Antibody variants against the twitching motility protein PilT

The surface this antibody covers on the twitching motility protein PilT is built from several helices and the loops beside them. It offers a hydrophobic patch bordered by charged side chains, a pair of lysines, and a neighbouring helical stretch of mixed polar and nonpolar character.

The target sequence is: MGIDTNVLLRMVLNDDAEQRVKALAFGEGLSAGAPGFVSLIVLVEFSWSLISRYRLPKEQMQAAIQRLLKIKTLLFEDFDAIVVALERSNSPQVDFADALIAEHNRNLGCSHTVTFDQRAAKSIASMELLA

We start from this antibody Fv: VH: QVQLVQSGAEVKKPGASVKVSCKASGYTFTGADINWVRQATGQGLEWMGWMNPKDGSTGYAQKFQGRVTMTRNTSISTAYMELSSLRSEDTAVYYCARDPSRWNIFDPDDLPVWGQGTTVTVSS VL: QSVLTQPPSVSAAPGQKVTISCSGSSSNIGYLFVYWYQQLPGTAPKLLIYSNSLRPSGIPDRFSGSKSGTSATLGITGLQTGDEADYYCGTWDVKVPHADVFGGGTKLTVL

Folding the sequences together gives this model.
């Protein structure tokens, strides 16, 4: 079963009590035989919502993602790219979403990722500034 | 207040089995995994396995595979660890430890909690 | 052997600073967050640091954690005699899903 960003946010936040009850019931109904699926699109939107909308420090957003990765009833698109992106984003210069884009592209066979973002190109080895 | 209360000390002979209980309170028992960790006198922590109280699924450290069984009774919020074919080197304090609840990832009070420990002595 | 490597002991005088290292591999410390436990004599382990550097409520800021590459470090400043304990790092490993791995422990003596 695929999980939308807003459902994932309600599972982990207390910002809408009625929807949280429904989201928690859904989450507790997942099993190894009937897992929930979290795509990279959802994970990027989730991370952005925590930082921009809920004003969480980057470290707390990173901790939230790592806690989700330990949930045995969730499957993730490109799990290896997510863990690499978390590690790289420990550097204050590296944005989690940029690291994830770069690593996902590498896992799909890309030699590098082009960007107009000077900071990303400097801090992420597989990103190159488009000049 | 999350609390794990373990059963009392055990003295066993080699070849016997021991079953340690871990009664949980102060949280939704099925919402967090229980780990079992042991510690021989003067030694470090040795992870034995995890058990998910929701569905009873388990994962054991390879060293204990075939000798350990981790179970639960959800109606009394109690986890169990049974270790068979005991040897003198199994003499240790056995801890249960609760992982944080799966879905309370932003609750600063939802942290790992350990039981008080159960001393198991294996002597001939 | 422990999956994570810690020095067996460290010591320092009251008021001084110590650091305790924890070395692992890319599949554990390299990719994943590290936690630290304090175990006072005769007691169960107590969580000191989680998510590499965060402190649970009630843990003073003289305890700090950091991570670089495949190594993590616990720092303790303003040492007190009550800090005399065993300290364990832990994490999990992407190659052994859902299994916790611990360091061998470091005995801190305050002299």

Numbering is sequential along each chain and follows no antibody convention. All structures and binding effects here are model predictions, so experiments might tell a different story.

At the outset, heavy-chain Trp103, Ile105 and Phe106, in CDR-H3, cover the hydrophobic patch. Heavy-chain Asp33 pairs with target Lys72, and light-chain Asp100 with target Lys70, while CDR-L1 lies against target Gln66 and Val83. We compare each mutant with the incumbent, the best design so far, and carry its replacements forward only if it takes over.

We begin with heavy-chain Ile105Tyr + light-chain Gly30Leu, and the modelled interface deteriorates. The isoleucine sits among target Val12, Ala64, Arg67 and Leu68, while the glycine only grazes target Glu87. Tyrosine may be too bulky for the isoleucine's place, but the mutant cannot be positioned reliably, and either replacement could be responsible.

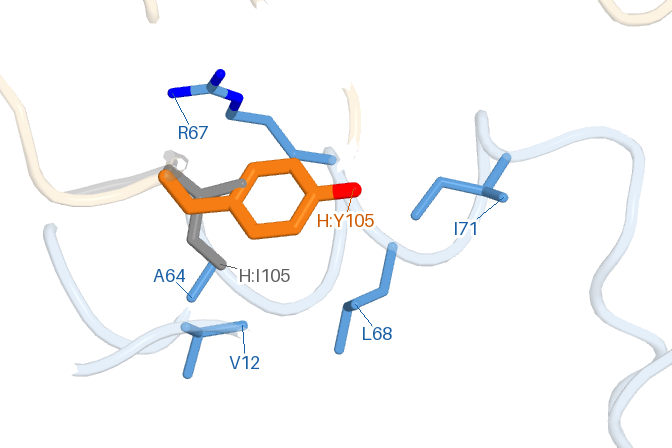
Heavy-chain Ile105Tyr, with the old side chain in gray, the new one in orange, and target Val12, Ala64, Arg67, Leu68 and Ile71 in blue. Here and below, any dashes link polar atoms that lie close in one sampled model; the text follows the consensus of the predictions, so the two can differ.

With heavy-chain Asp33Gln + heavy-chain Phe106Met, the modelled interface also deteriorates. Glutamine lacks the charge that pairs with target Lys72, and methionine puts a flexible chain where a ring meets target Val12, Leu13, Leu50, Leu56 and Ala64. Both are plausible costs, though the new contacts are uncertain.

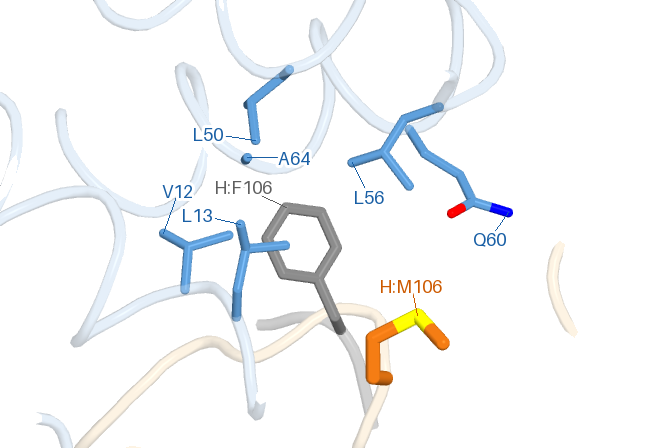
Heavy-chain Phe106Met among target Val12, Leu13, Leu50, Leu56, Gln60 and Ala64.

Next comes heavy-chain Arg102Ile + light-chain Val94Ile. Again the modelled interface deteriorates. In the incumbent, the arginine rests on target Ile71, and the valine, in CDR-L3, brushes target Phe79 and Val83. Added hydrophobicity brings no reward here, and without a trustworthy structure we cannot say why.

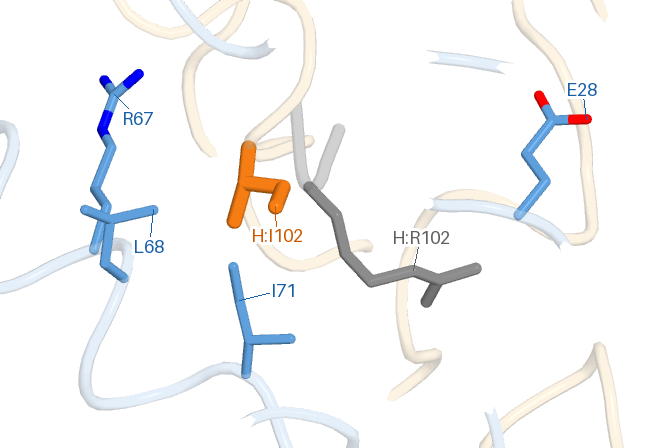
Heavy-chain Arg102Ile beside target Glu28, Arg67, Leu68 and Ile71.

Heavy-chain Phe106Leu + light-chain Val94Thr improves the modelled interface and becomes the incumbent. Leucine keeps target Val12, Leu13 and Leu56 but gives up Leu50 and Ala64, and the threonine makes no lasting contact. Elsewhere, heavy-chain Asn104 gains a backbone hydrogen bond to target Arg67, as light-chain Phe33 loses one to target Gln66. Perhaps a compact, branched side chain lets CDR-H3 settle differently, but we cannot divide the credit.

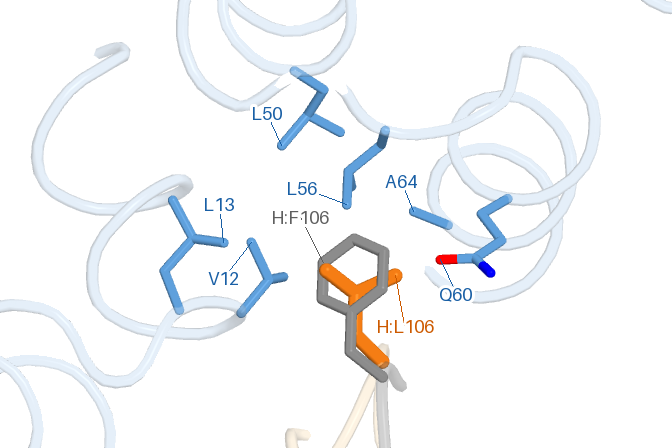
Heavy-chain Phe106Leu among target Val12, Leu13, Leu50, Leu56, Gln60 and Ala64.

Now take heavy-chain Asp33Trp + light-chain Asn52Leu: the modelled interface deteriorates sharply. Tryptophan cannot form the aspartate's salt bridge to target Lys72, whereas the asparagine, in CDR-L2, only skims target Gln66 and Asn90. The mutant's placement is unresolved, but both mutants that remove this aspartate fare worse, which suggests its charge matters.

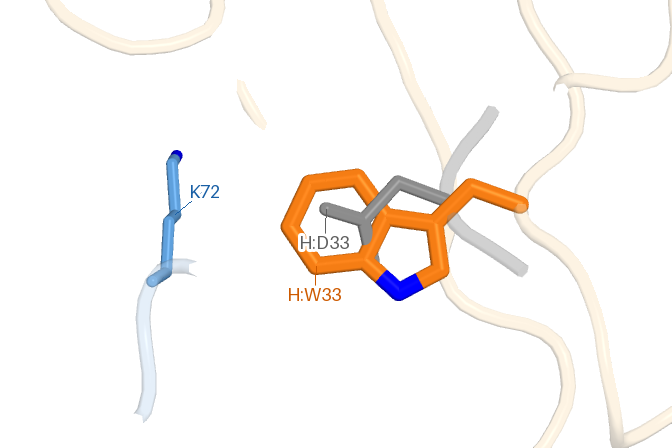
Heavy-chain Asp33Trp next to target Lys72.

Under heavy-chain Ile105Tyr + light-chain Phe33Thr, the modelled interface deteriorates severely. The incumbent's isoleucine fills its hydrophobic site and makes a backbone hydrogen bond to target Arg67, and the phenylalanine leans on target Gln66 and Leu86. No dependable complex emerges. This tyrosine has now lost with different partners, so crowding is a reasonable suspicion.

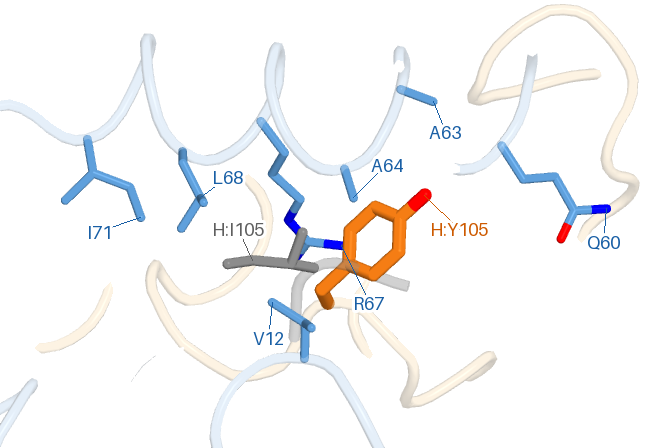
Heavy-chain Ile105Tyr with target residues including Val12, Ala64, Arg67 and Leu68.

With heavy-chain Ser101Glu alone, the modelled interface improves, giving us a new incumbent. Serine and glutamate make the same backbone hydrogen bond from CDR-H3 to target Arg67, so the contacts do not explain the gain. A negative charge might suit this arginine- and lysine-bearing surface at longer range.

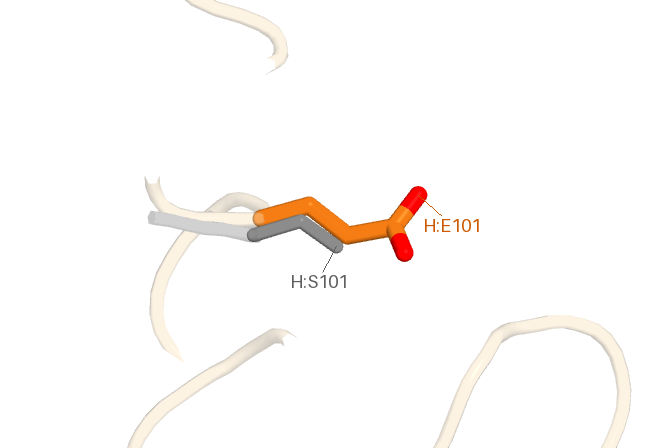
Heavy-chain Ser101Glu, with no target residue near enough to be drawn.

Light-chain Leu54Lys leaves the modelled interface about the same, and the incumbent stays. The leucine, in CDR-L2, just reaches target Glu59 and Ala63, and the lysine finds no stable partner. Shifts elsewhere may cancel out: light-chain Tyr31 and Leu32 pick up target Glu87 and Gln66, respectively, while light-chain Lys67 loses a salt bridge to target Glu87.

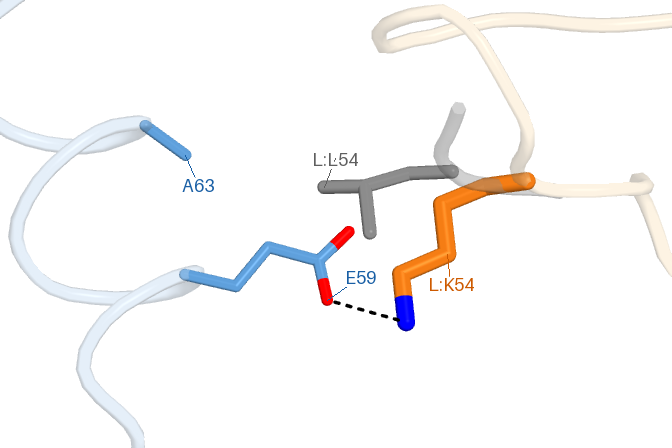
Light-chain Leu54Lys near target Glu59 and Ala63.

For heavy-chain Leu106Tyr + light-chain Phe33Ser, the modelled interface deteriorates. Tyrosine touches target Leu13 in place of Val12 and Leu56, while serine loses target Leu86 and hardly reaches Gln66. Heavy-chain Ile105 also loses its backbone hydrogen bond to target Arg67. Thinner packing at both sites is a likely cause.

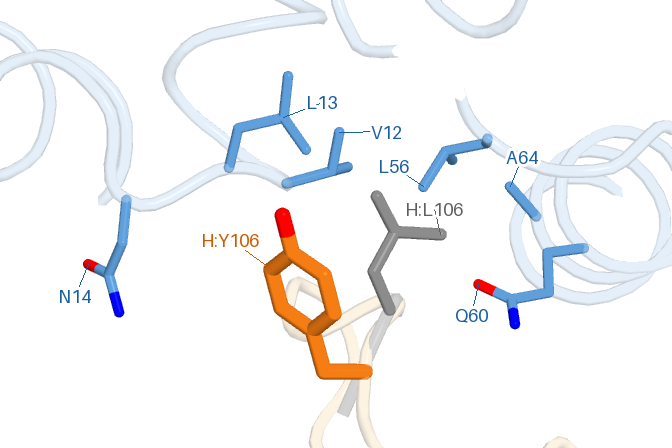
Heavy-chain Leu106Tyr with target residues including Val12, Leu13 and Leu56.

For light-chain Phe33Asp + light-chain Leu54Lys, the modelled interface improves, and both replacements enter the incumbent. Aspartate gives up target Leu86 but stays against Gln66, adding side-chain and backbone hydrogen bonds to it. The lysine still has no steady partner and makes little difference alone, so the gain probably comes from the aspartate, whose carboxylate suits a glutamine amide.

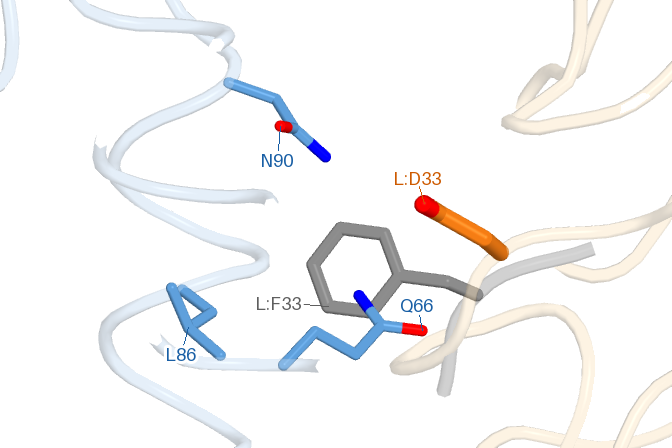
Light-chain Phe33Asp beside target Gln66, Leu86 and Asn90.

Next comes heavy-chain Trp103Tyr + light-chain Tyr31Ala. The modelled interface improves greatly, and this mutant takes over. The new tyrosine keeps target Met11, Leu24, Gly27, Glu28 and Ile71, loses Leu74, and trades a hydrogen bond to Glu28 for a backbone one to Arg20. The alanine retains only target Val83.

Around them, heavy-chain Asp99 gains a salt bridge to target Lys70, light-chain Ser26 a hydrogen bond to target Glu87, and light-chain Gly30 a backbone hydrogen bond to target Asn90, although heavy-chain Asn104 loses its bond to target Arg67. Smaller side chains may let both loops seat more closely, but neither replacement is tested alone.

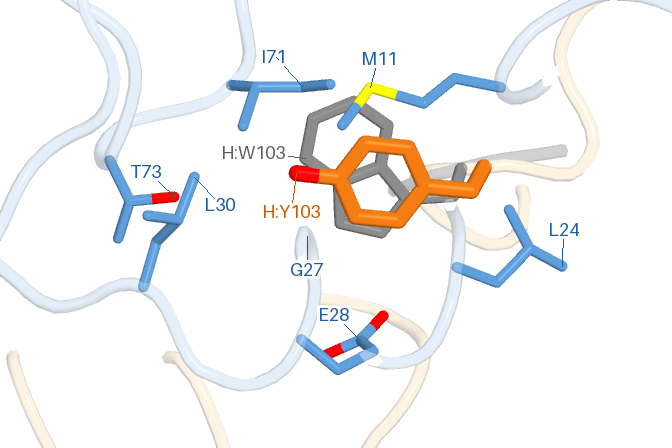
Heavy-chain Trp103Tyr with target residues including Met11, Leu24, Gly27, Glu28 and Ile71.

After heavy-chain Ile105Leu + light-chain Ser26Thr, the modelled interface is essentially unchanged, so we keep the incumbent. Leucine holds target Val12, Arg67 and Leu68, though not Ala64. Threonine drops the hydrogen bond to target Glu87, while heavy-chain Asn104 regains its bond to target Arg67. The hydrophobic site seems to tolerate another aliphatic side chain of the same size.

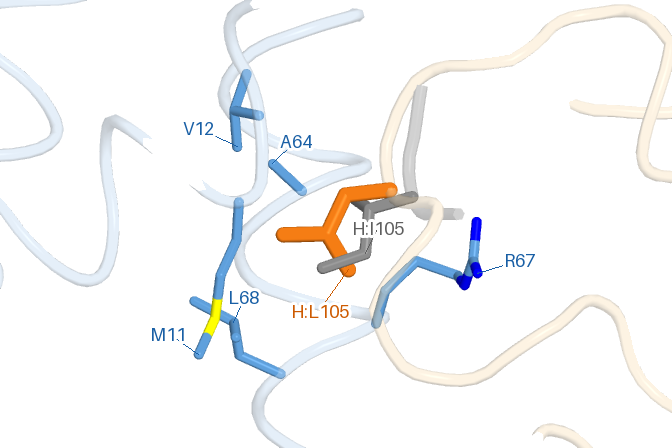
Heavy-chain Ile105Leu among target Met11, Val12, Ala64, Arg67 and Leu68.

Heavy-chain Arg102Asp + heavy-chain Asn104Asp makes the modelled interface deteriorate. In the incumbent, the arginine now forms a salt bridge with target Glu28, and reversing its charge removes that pairing. Heavy-chain Asp104 and Asp110 gain salt bridges to target Arg20 and Arg67, respectively, but CDR-H3 loses some packing against target Glu28 and Val12. The new pairs apparently fail to cover the losses.

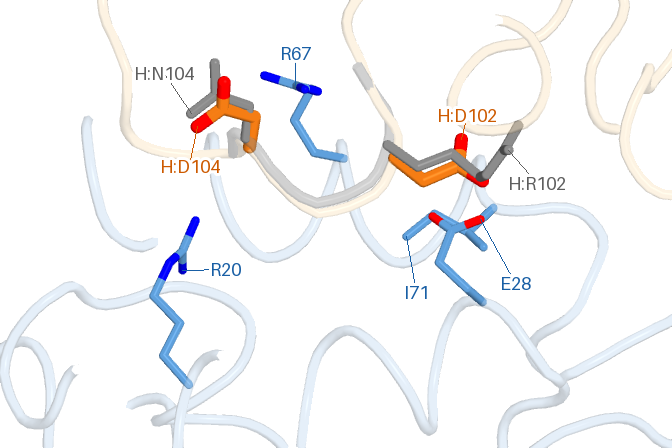
Heavy-chain Arg102Asp + heavy-chain Asn104Asp beside target Arg20, Glu28, Arg67 and Ile71.

With heavy-chain Tyr103Phe + light-chain His98Tyr, the modelled interface holds level, and neither is kept. Phenylalanine preserves most of the ring's packing but loses target Leu24 and the backbone bond to Arg20, which heavy-chain Asn104 now engages. The light-chain tyrosine still lies against target Lys70 and Lys72, without histidine's hydrogen bond to the backbone of target Leu69. The hydroxyl of heavy-chain Tyr103 appears dispensable in this combination.

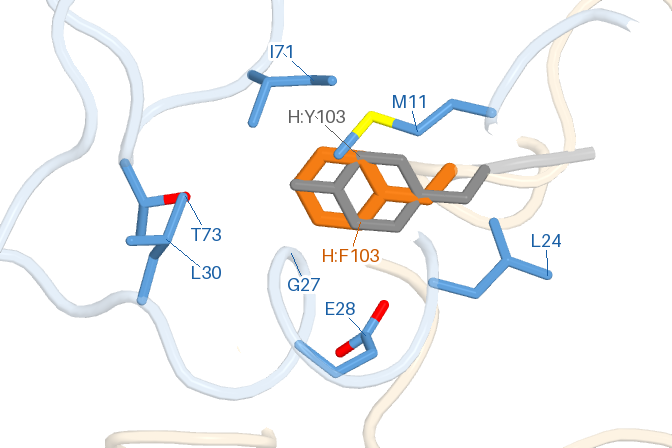
Heavy-chain Tyr103Phe with target residues including Met11, Leu24, Gly27, Glu28 and Ile71.

Now take heavy-chain Arg102Asn + light-chain Lys95Arg: the modelled interface deteriorates. Asparagine loses the salt bridge to target Glu28 and scarcely meets Ile71, whereas the light-chain replacement forfeits only a glancing contact with target Asp80. Every mutant lacking heavy-chain Arg102 fares worse, which points to its length and charge, although it never changes alone.

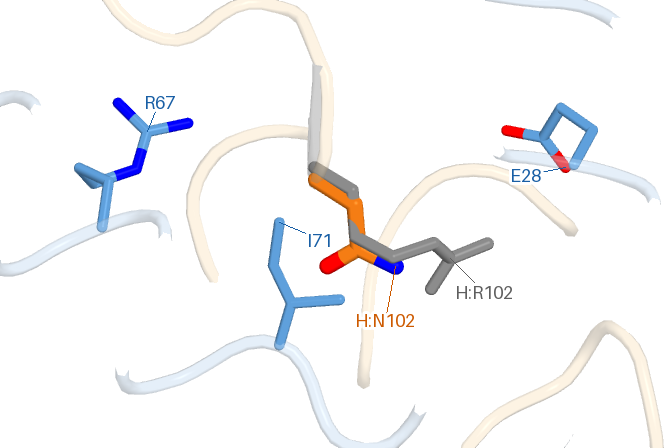
Heavy-chain Arg102Asn beside target Glu28, Arg67 and Ile71.

Light-chain Ser26Val + light-chain Leu32Ile makes no appreciable difference to the modelled interface, and the incumbent stands. Valine rests against target Glu87 where serine makes a hydrogen bond, and isoleucine meets target Gln66 as leucine does. A new backbone hydrogen bond from light-chain Ala31 to target Gln66 may offset the loss.

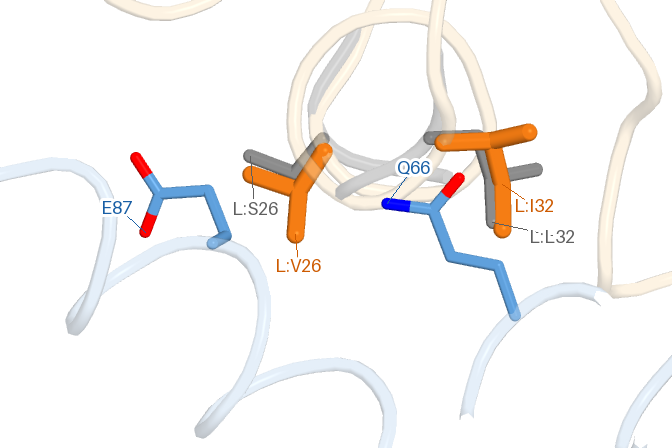
Light-chain Ser26Val + light-chain Leu32Ile near target Gln66 and Glu87.

The best design overall therefore carries heavy-chain Ser101Glu + Trp103Tyr + Phe106Leu and light-chain Tyr31Ala + Phe33Asp + Leu54Lys + Val94Thr. Its modelled interface is greatly improved over the start and is predicted with confidence.

Its sequence is: VH: QVQLVQSGAEVKKPGASVKVSCKASGYTFTGADINWVRQATGQGLEWMGWMNPKDGSTGYAQKFQGRVTMTRNTSISTAYMELSSLRSEDTAVYYCARDPERYNILDPDDLPVWGQGTTVTVSS VL: QSVLTQPPSVSAAPGQKVTISCSGSSSNIGALDVYWYQQLPGTAPKLLIYSNSKRPSGIPDRFSGSKSGTSATLGITGLQTGDEADYYCGTWDTKVPHADVFGGGTKLTVL

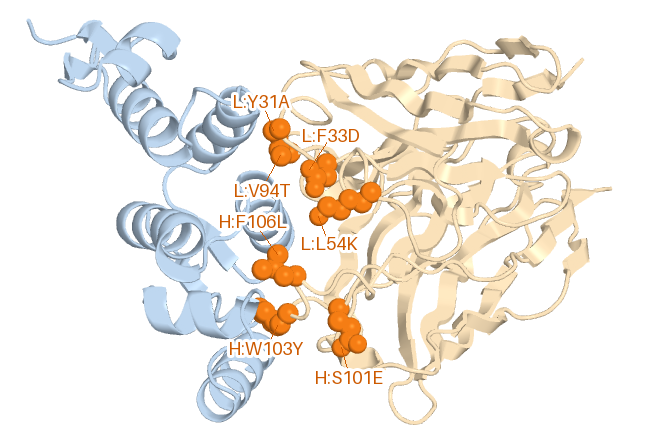
The whole final complex, with the target in pale blue, the binder in pale orange, and side chains that differ from the start as orange spheres.

So what does PilT want from a binder? On the hydrophobic patch, the predictions favor moderately sized side chains in CDR-H3: tyrosine or phenylalanine at heavy-chain 103, isoleucine or leucine at 105, and leucine at 106. Around that core they favor complementary charges, with heavy-chain Arg102 facing target Glu28, heavy-chain Asp33 facing target Lys72, and heavy-chain Asp99 and light-chain Asp100 facing target Lys70. They also favor glutamate at heavy-chain 101, a small residue at light-chain 31, and aspartate at light-chain 33 to hydrogen-bond with target Gln66.

The things to avoid are inferred from paired replacements, so they are less certain. The predictions disfavor tyrosine at heavy-chain 105 or 106, serine or threonine at light-chain 33, and the loss of heavy-chain Asp33 or Arg102.